The chemical problem on this face of the tail terminator is one of mixed charge. Arginines and glutamates lie close together across strands and loops, interspersed with small polar groups and a few hydrophobic side chains, so a binder that approaches one charge can hardly avoid its neighbours.

Target sequence: MRLDDPQATTALRQLLLKLVEGIPISTQLPREVTVPRIRIERVGGKDENRVTASPRFAIQIYAADGPAAERITGQLALALLEGEWPGTRTAAGHRLRGWEEESVMSFPDPDRTDLARWQILGRLRISKLRPA

Starting binder, an 89-residue minibinder: SEEEEDREYRRYLRREIRRRPGLSRRDKDDLEDYLDYQPEGDDDEFVRVKRELKRLYMRLRRRGNEEGARLVAALLIAIALIWIRRRPR

Modelled complex:
């Protein structure tokens, strides 16, 4: 069987857009960062088995101050844990299967010391197969 | 019709997966993804086995052999589990 690339970074972005309202989400930061803003970066991961991929992501939340960054991060982490999104399909047709949180922490950006940043690290479980 | 038979087949398999003892939630998810997969072209042994067992299931159902059809569905699930659990190459 040939396995398709599940386009996991795009899939995570689309999921997060459904889970939070009014916060821009991107893989690249603009030169001028307006807050609040979420950046996602793929940072590794392996396949679980022949059907399921488990890429690892850093989800980075920028805000004007620590309490705001922590609040948004906590809300998003809870939505990832408790949401009804497992079983839904991405735009490319791959099923989202779950989120496995690895850490949630304050993670200052040394290049943007005027902003607060928090990070959620985890794995997105996503099917490598496209259902009909 | 063929479409109606296919819809019934998928419903039946989903039910059998859900009630099969000894399967974790992840096993059931993997099985659903494997069984719902519809490749657009020729593929490996996975596609051929799935297609041939579906054909056998349908033939047995048309002949009224419900017990045989049930056994074929159980076999498909067992084979799918073995395939899913093999190490990636």
């Amino acid at each position: 069987m040939r396995l398709d690339d599940p386009q996991a970074t795009t899939a995570l972005r689309q999921l997060l857009l459904k889970l939070v309202e009014g916060i821009p989400i991107s893989t690249q930061l603009p030169r001028e960062v307006t807050v609040p803003r979420i950046r996602i970066e793929r940072v590794g991961g392996k396949d679980e088995n022949r059907v399921t991929a488990s890429p690892r992501f850093a989800i980075q939340i920028y805000a004007a101050d620590g309490p705001a960054a922590e609040r948004i991060t906590g809300q998003l982490a809870l939505a990832l844990l408790e949401g009804e999104w497992p079983g839904t399909r991405t735009a490319a047709g791959h099923r989202l299967r779950g989120w496995e949180e690895e850490s949630v922490m304050s993670f200052p950006d040394p290049d943007r010391t005027d902003l607060a940043r928090w990070q959620i690290l985890g794995r997105l479980r996503i099917s490598k197969l496209r259902p009909a | 019709s063929e479409e109606e038979e296919d819809r019934e087949y998928r419903r039946y398999l989903r039910r059998e997966i859900r009630r099969r003892p000894g399967l974790s939630r992840r096993d059931k998810d993997d099985l659903e993804d494997y069984l719902d997969y519809q490749p657009e072209g020729d593929d490996d042994e996975f596609v051929r086995v799935k297609r041939e067992l579906k054909r056998l299931y349908m033939r047995l159902r048309r002949r009224g052999n419900e017990e045989g059809a049930r056994l074929v569905a159980a076999l498909l699930i067992a084979i799918a589990l073995i395939w899913i659990r093999r190490r990636p190459r």

The structures and binding effects here may be plausible, but all are computed and none is measured. Every mutation is in the binder, and each round is compared with the incumbent, the best design so far.

## Round 1: positions 30 and 38

Asp30Gln comes with Gln38Asn. Asp30, in helix 2, hydrogen-bonds to target Asn49 and Thr52 and rests against Val51, while loop residue Gln38 has no steady contact. Predicted binding is much weaker, and no reliable complex emerges. Glutamine may be too long for this spot, though either mutation could be responsible.

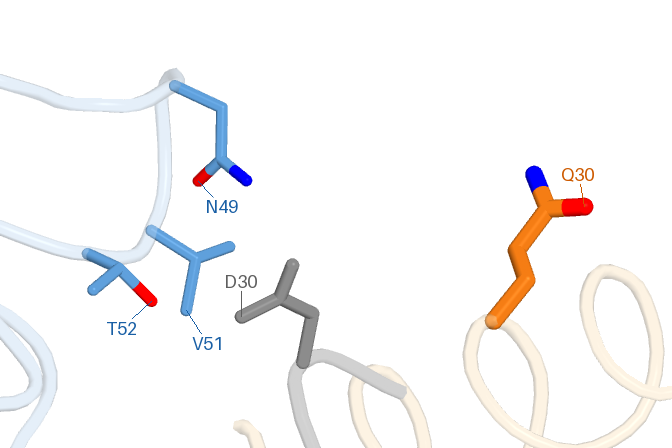
Asp30Gln, overlaid on the earlier pose beside target Asn49, Val51 and Thr52, with the old side chain gray, the new one orange and target residues blue. In every panel, a dashed line is a polar contact in that particular model; the discussion ignores those that don't recur across predictions.

## Round 2: positions 26 and 46

Next are Arg26Glu and Phe46Trp. Arg26, in helix 2, forms salt bridges with target Glu48 and Glu100 while lying against Arg125; Phe46, in helix 3, is outside the interface. The pair gives much weaker predicted binding and no dependable pose. A carboxylate facing those glutamates is the likely cause, although it is not tested alone.

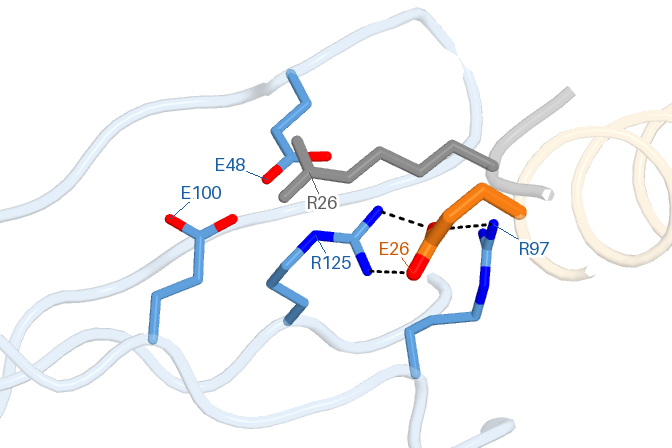
Arg26Glu with target Glu48, Arg97, Glu100 and Arg125.

## Round 3: positions 37 and 43

Tyr37Phe removes the hydroxyl from a loop residue lying on target Met1 and Leu129, and Asp43Leu alters one with no lasting contact. Predicted binding is again far weaker, with the placement uncertain. Phenylalanine should preserve such packing, so the contacts do not explain the loss.

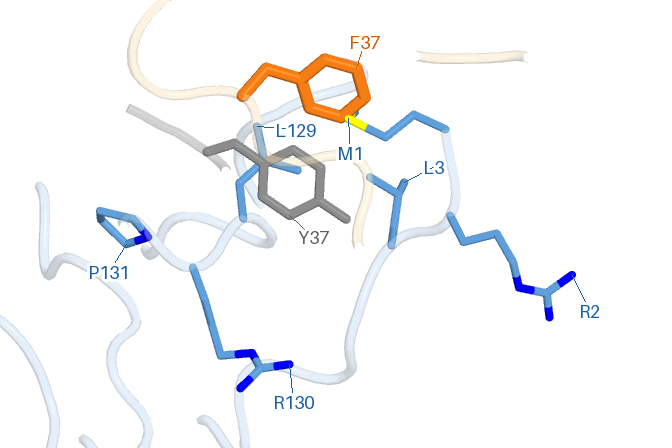
Tyr37Phe, overlaid on the earlier pose near target Met1, Leu3 and Leu129.

## Round 4: position 86

Arg86Lys changes a loop residue near the like charge of target Arg50. Predicted binding is essentially unchanged, so the starting design stays. Lysine packs against Arg50, but the charges remain close, and binder Asp36 loses its salt bridge to target Arg95.

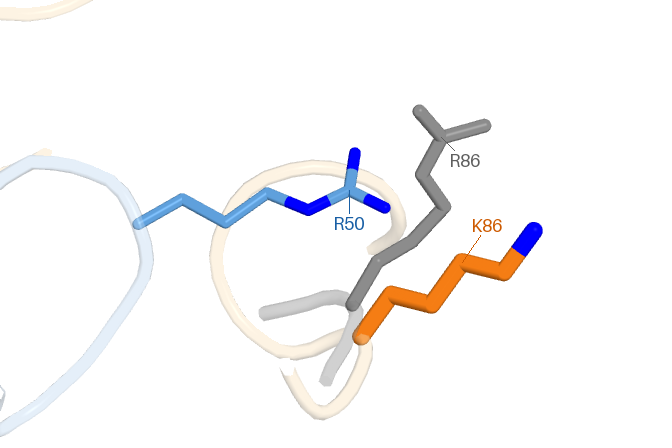
Arg86Lys beside target Arg50.

## Round 5: positions 30 and 36

Asp30Ser shortens the hydrogen-bonding partner of target Asn49 and Thr52, and Asp36Pro replaces the loop residue paired with target Arg95. Predicted binding is stronger, and both mutations enter the incumbent.

Ser30 keeps the hydrogen bonds and the Val51 contact, while Pro36 has no steady partner. Binder Arg26 now packs against target Glu48 instead of Arg125, and binder Tyr34 reaches Val51, though hydrogen bonds to target Arg97 and Ser127 lapse. Serine may suit the acidic neighbourhood of Glu48, or proline may stiffen its loop; the round cannot separate them.

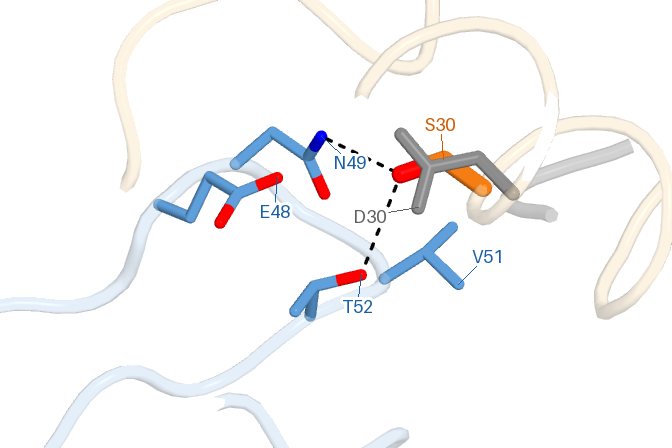
Asp30Ser with target Glu48, Asn49, Val51 and Thr52.

## Round 6: positions 26 and 83

Arg26Gly removes the side chain bridging target Glu48 and Glu100, and Trp83Tyr shrinks the helix 4 ring lying on target Arg50. The model predicts weaker binding. Tyr83 still packs against Arg50 and hydrogen-bonds to it, but Gly26 only grazes the target, so the missing salt bridges are the likelier cost.

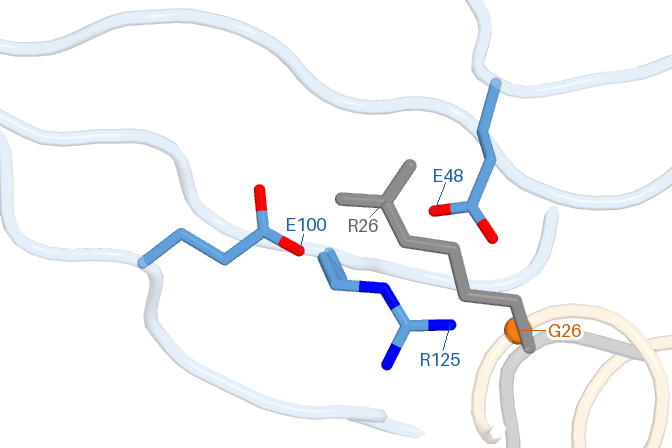
Arg26Gly with target Glu48, Glu100 and Arg125.

## Round 7: positions 52 and 61

Glu52Gly and Arg61Met alter helix 3 residues that make no steady target contact. Predicted binding stays about level, and neither is kept. The replacements also stay clear of the target, which probably accounts for the indifference.

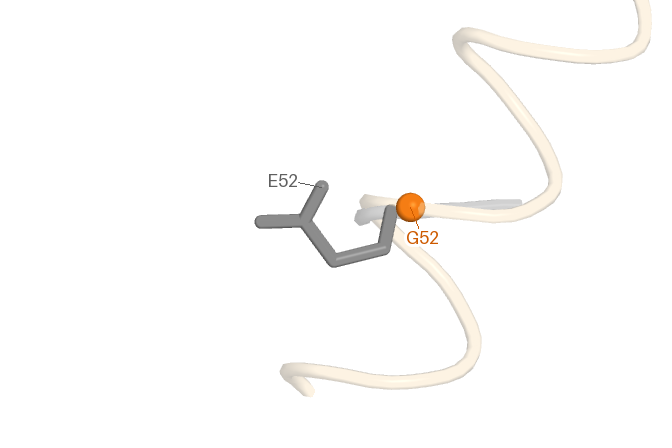
Glu52Gly, with no target residue close enough to draw.

## Round 8: positions 43 and 88

Asp43Phe and Pro88Gln both fall in loops, where Asp43 has no steady partner and Pro88 just brushes target Asp47. Binding is predicted to be much weaker, and no trustworthy pose forms. The contacts offer little explanation. As in round 3, a hydrophobic residue replaces Asp43, which might disturb the binder's own loop, but neither round isolates it.

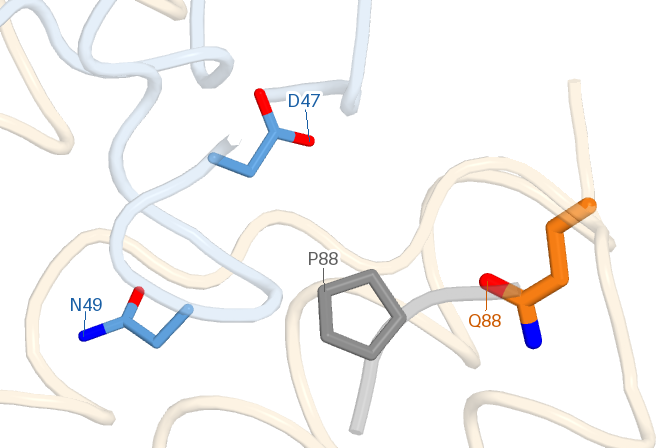
Pro88Gln, overlaid on the earlier pose near target Asp47 and Asn49.

## Round 9: position 61

Arg61Met now comes alone, at a position outside the interface. It makes no appreciable difference to predicted binding and is dropped. Met61 stays off the target, and a new salt bridge between binder Glu32 and target Arg97 brings no evident benefit.

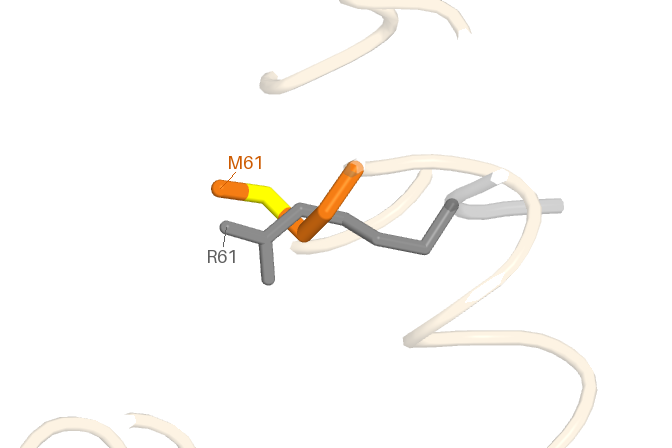
Arg61Met, with no target residue within drawing range.

## Round 10: positions 12 and 86

Tyr12Asn changes a helix 1 residue without steady contacts, while Arg86Lys revisits the neighbour of target Arg50. Together they give stronger predicted binding and are carried forward. Lys86 packs on Arg50 without the close charge approach, and binder Glu32 and Asp33 gain bonds to target Arg97 and Ser127, respectively. Reduced repulsion may help, but lysine alone was neutral in the starting design, so the non-contacting Asn12 or the changed background may matter.

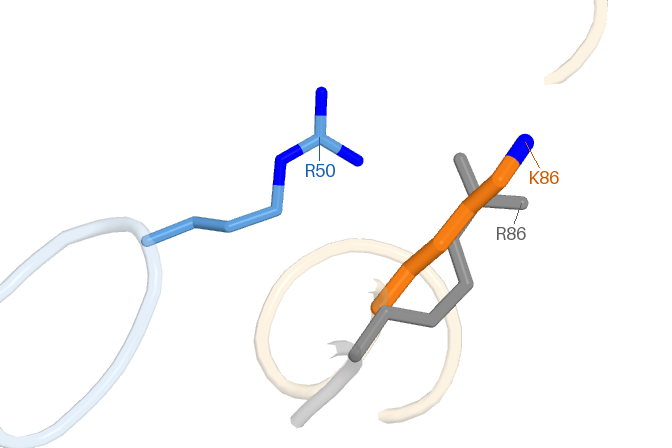
Arg86Lys next to target Arg50.

## Round 11: positions 26 and 44

Arg26His and Asp44Ile replace the salt-bridge partners of the target's glutamates and its Arg50, respectively. Weaker predicted binding follows. His26 hydrogen-bonds to target Glu100 and Arg125, Ile44 makes no steady contact, and binder Glu32 lets go of Arg97. A mostly neutral histidine probably cannot replace arginine's charge, although losing Asp44 may contribute.

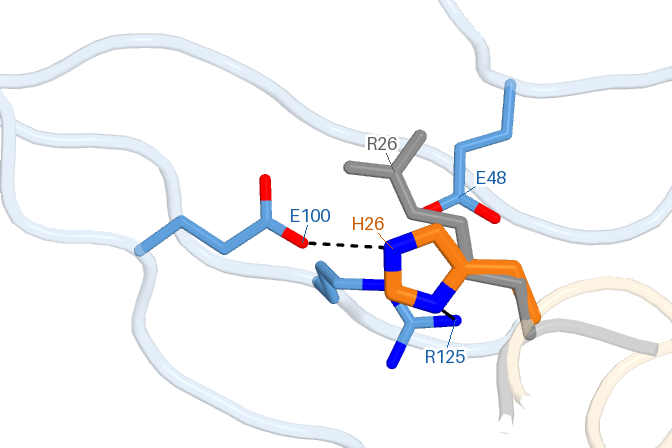
Arg26His with target Glu48, Glu100 and Arg125.

## Round 12: position 26

Arg26Tyr is the sole mutation, exchanging the partner of target Glu48 and Glu100 for an aromatic ring. Predicted binding becomes much weaker. Tyr26 hydrogen-bonds to Glu48 and Asn49, but the glutamate salt bridges are gone. Binder Asp29 also loses its bridges to target Arg97 and Arg125, and Ser30 its bond to Thr52. Arginine thus seems to support the surrounding polar network as well as its own contacts.

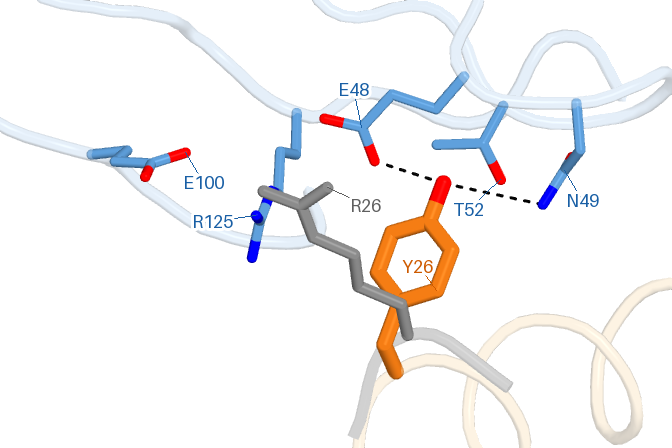
Arg26Tyr with target Glu48, Asn49, Thr52, Glu100 and Arg125.

## Round 13: positions 33 and 86

Asp33Glu lengthens a helix 2 residue that bridges target Arg95 and Arg97 and hydrogen-bonds to Ser127; Lys86Arg reverts the residue packed on target Arg50. This variant has weaker predicted binding. Glu33 keeps Arg97 and Ser127 and touches Leu129, but loses Arg95, while Arg86 brings like charges close again. Either an overlong acid or renewed repulsion could be the cause.

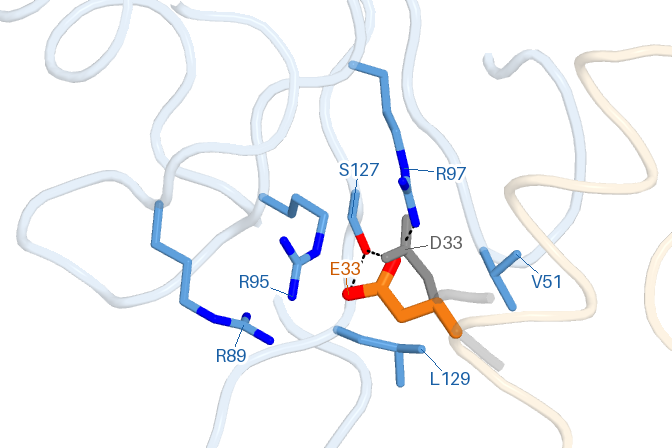
Asp33Glu among target Arg95, Arg97, Ser127 and Leu129.

## Round 14: positions 26 and 30

Arg26Ile and Ser30Gln change the partners of target Glu48 and Glu100 and of Asn49 and Thr52. Predicted binding is far weaker, leaving no credible pose. Isoleucine cannot pair with carboxylates, and glutamine may overfill position 30, as suspected in round 1.

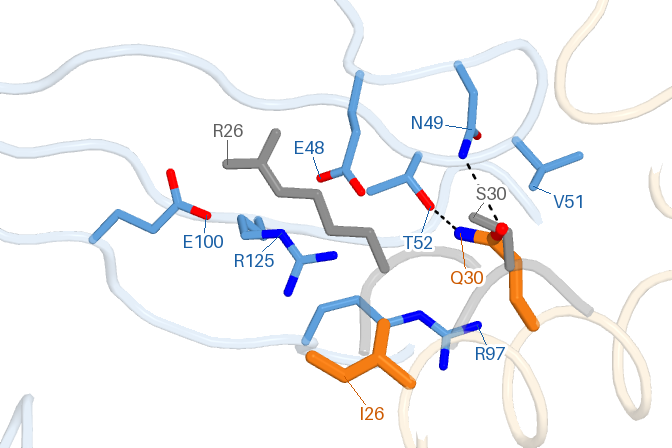
Arg26Ile and Ser30Gln with target Glu48, Asn49, Thr52 and Glu100.

## Round 15: positions 26 and 32

Arg26Phe and Glu32Tyr put rings in place of helix 2 charges paired with the target's glutamates and Arg97, respectively. The prediction is for weaker binding. Phe26 lies against target Glu48, Asn49, Thr52 and Arg125, Tyr32 scarcely reaches Arg97, and binder Asp29 loses its Arg97 bridge. Added packing apparently does not repay the lost ion pairs.

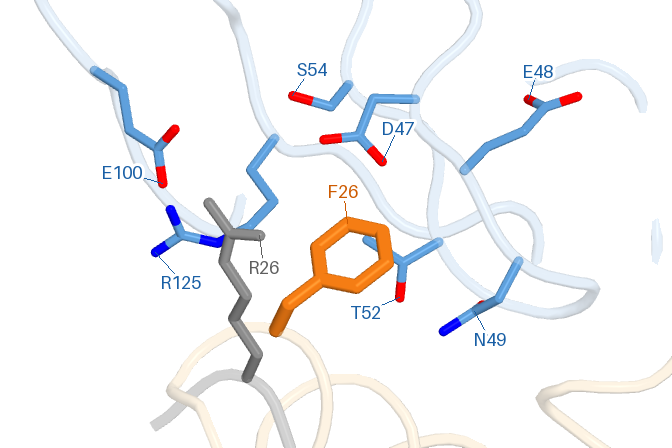
Arg26Phe with target Glu48, Asn49, Thr52, Glu100 and Arg125.

## Round 16: position 36

Pro36Leu replaces a loop residue that only skims target Met1. Predicted binding is weaker, and the binder shifts. Leu36 finds no steady partner, binder Tyr34 moves from target Val51 to Met1, and Tyr37 from Met1 to Arg95. Proline probably contributes by shaping the backbone that positions these tyrosines.

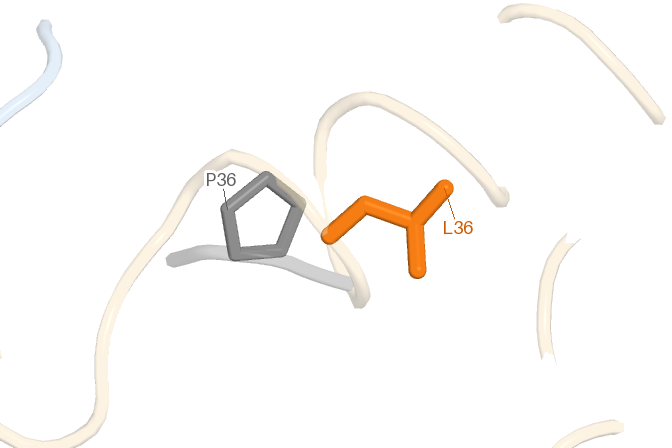
Pro36Leu, with the old binder overlaid on the new pose and no target residue near enough to draw.

## Round 17: positions 34 and 84

Tyr34Trp enlarges a helix 2 ring on target Val51. Ile84Lys changes a helix 4 residue that packs on Asn49 and Val51 and shares a backbone hydrogen bond with target Arg50. Much weaker binding is predicted, with no convincing pose. Tryptophan may crowd Val51, or lysine may bring an unwelcome charge beside Arg50.

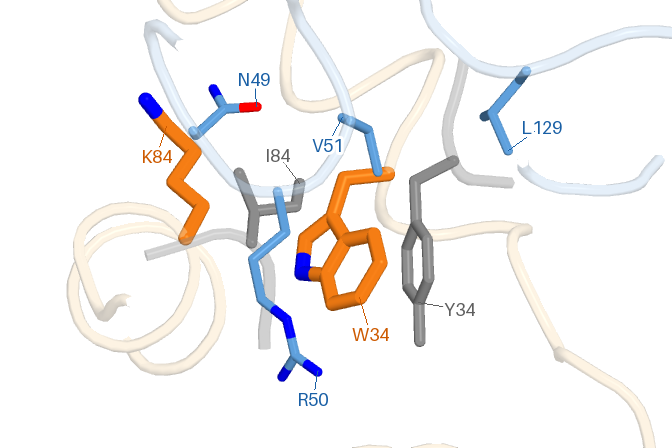
Ile84Lys and Tyr34Trp with target Asn49, Arg50, Val51 and Leu129.

## Round 18: position 50

Lys50Glu reverses a charge in the binder's helix 3, where there is no steady target contact. Predicted binding is stronger, and the mutation is kept. Glu50 also stays off the target, and binder Glu32 loses its Arg97 bridge, so contacts do not explain the gain. Longer-range attraction to the target's arginines is one possibility.

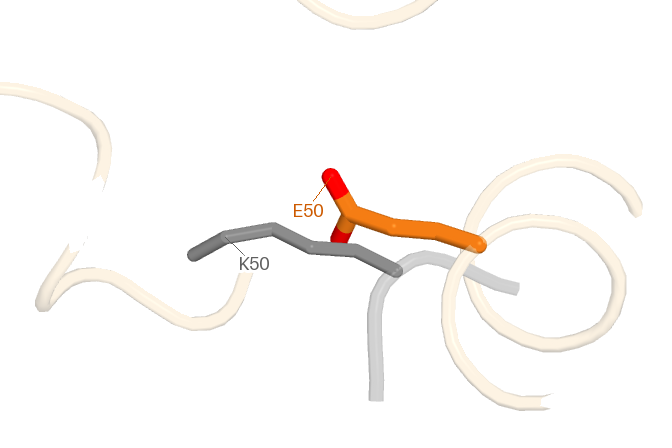
Lys50Glu, with no target residue close enough to show.

## What this target wants

The best design is that of round 18, carrying Tyr12Asn, Asp30Ser, Asp36Pro, Lys50Glu and Arg86Lys. Its predicted binding is much stronger than the start's, and its interface is modelled with confidence.

Final sequence: SEEEEDREYRRNLRREIRRRPGLSRRDKDSLEDYLPYQPEGDDDEFVRVERELKRLYMRLRRRGNEEGARLVAALLIAIALIWIRKRPR

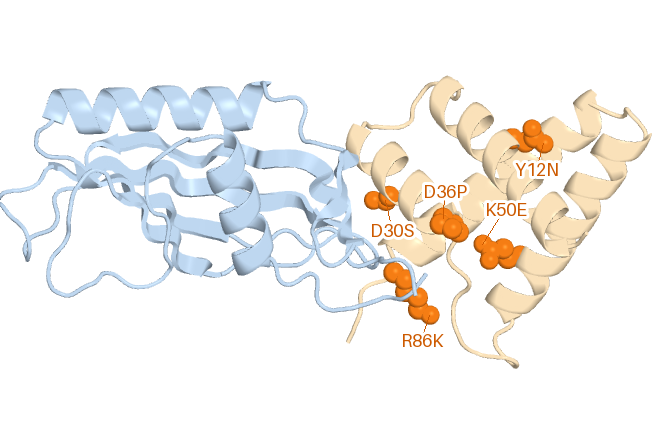
The final complex, with the target pale blue, the binder pale orange and side chains that differ from the start as orange spheres.

The predictions favor a helix 2 that matches the target's charge pattern. Binder Arg26 pairs with target Glu48 and Glu100, Asp29 with Arg97 and Arg125, and Asp33 with Arg95 and Arg97. A short polar residue at binder position 30, here serine, hydrogen-bonds to target Asn49 and Thr52.

Packing flanks this network. Proline is favored over leucine at binder position 36, beside Tyr37, which covers target Met1, Leu3 and Leu129. Binder Trp83 and Ile84 hold the target's Asn49 to Val51 loop through side-chain packing and backbone hydrogen bonds. Binder Lys86 is at most a modest preference, since it ends up near the charge of target Arg50 again, while glutamate at binder position 50 is favored without touching the target.

Above all, the predictions argue against replacing Arg26, even with residues that add packing or hydrogen bonds. More tentatively, because these mutations only appear in pairs, they discourage glutamine at position 30, glutamate at 33, hydrophobic residues at 43, and tryptophan at 34 together with lysine at 84.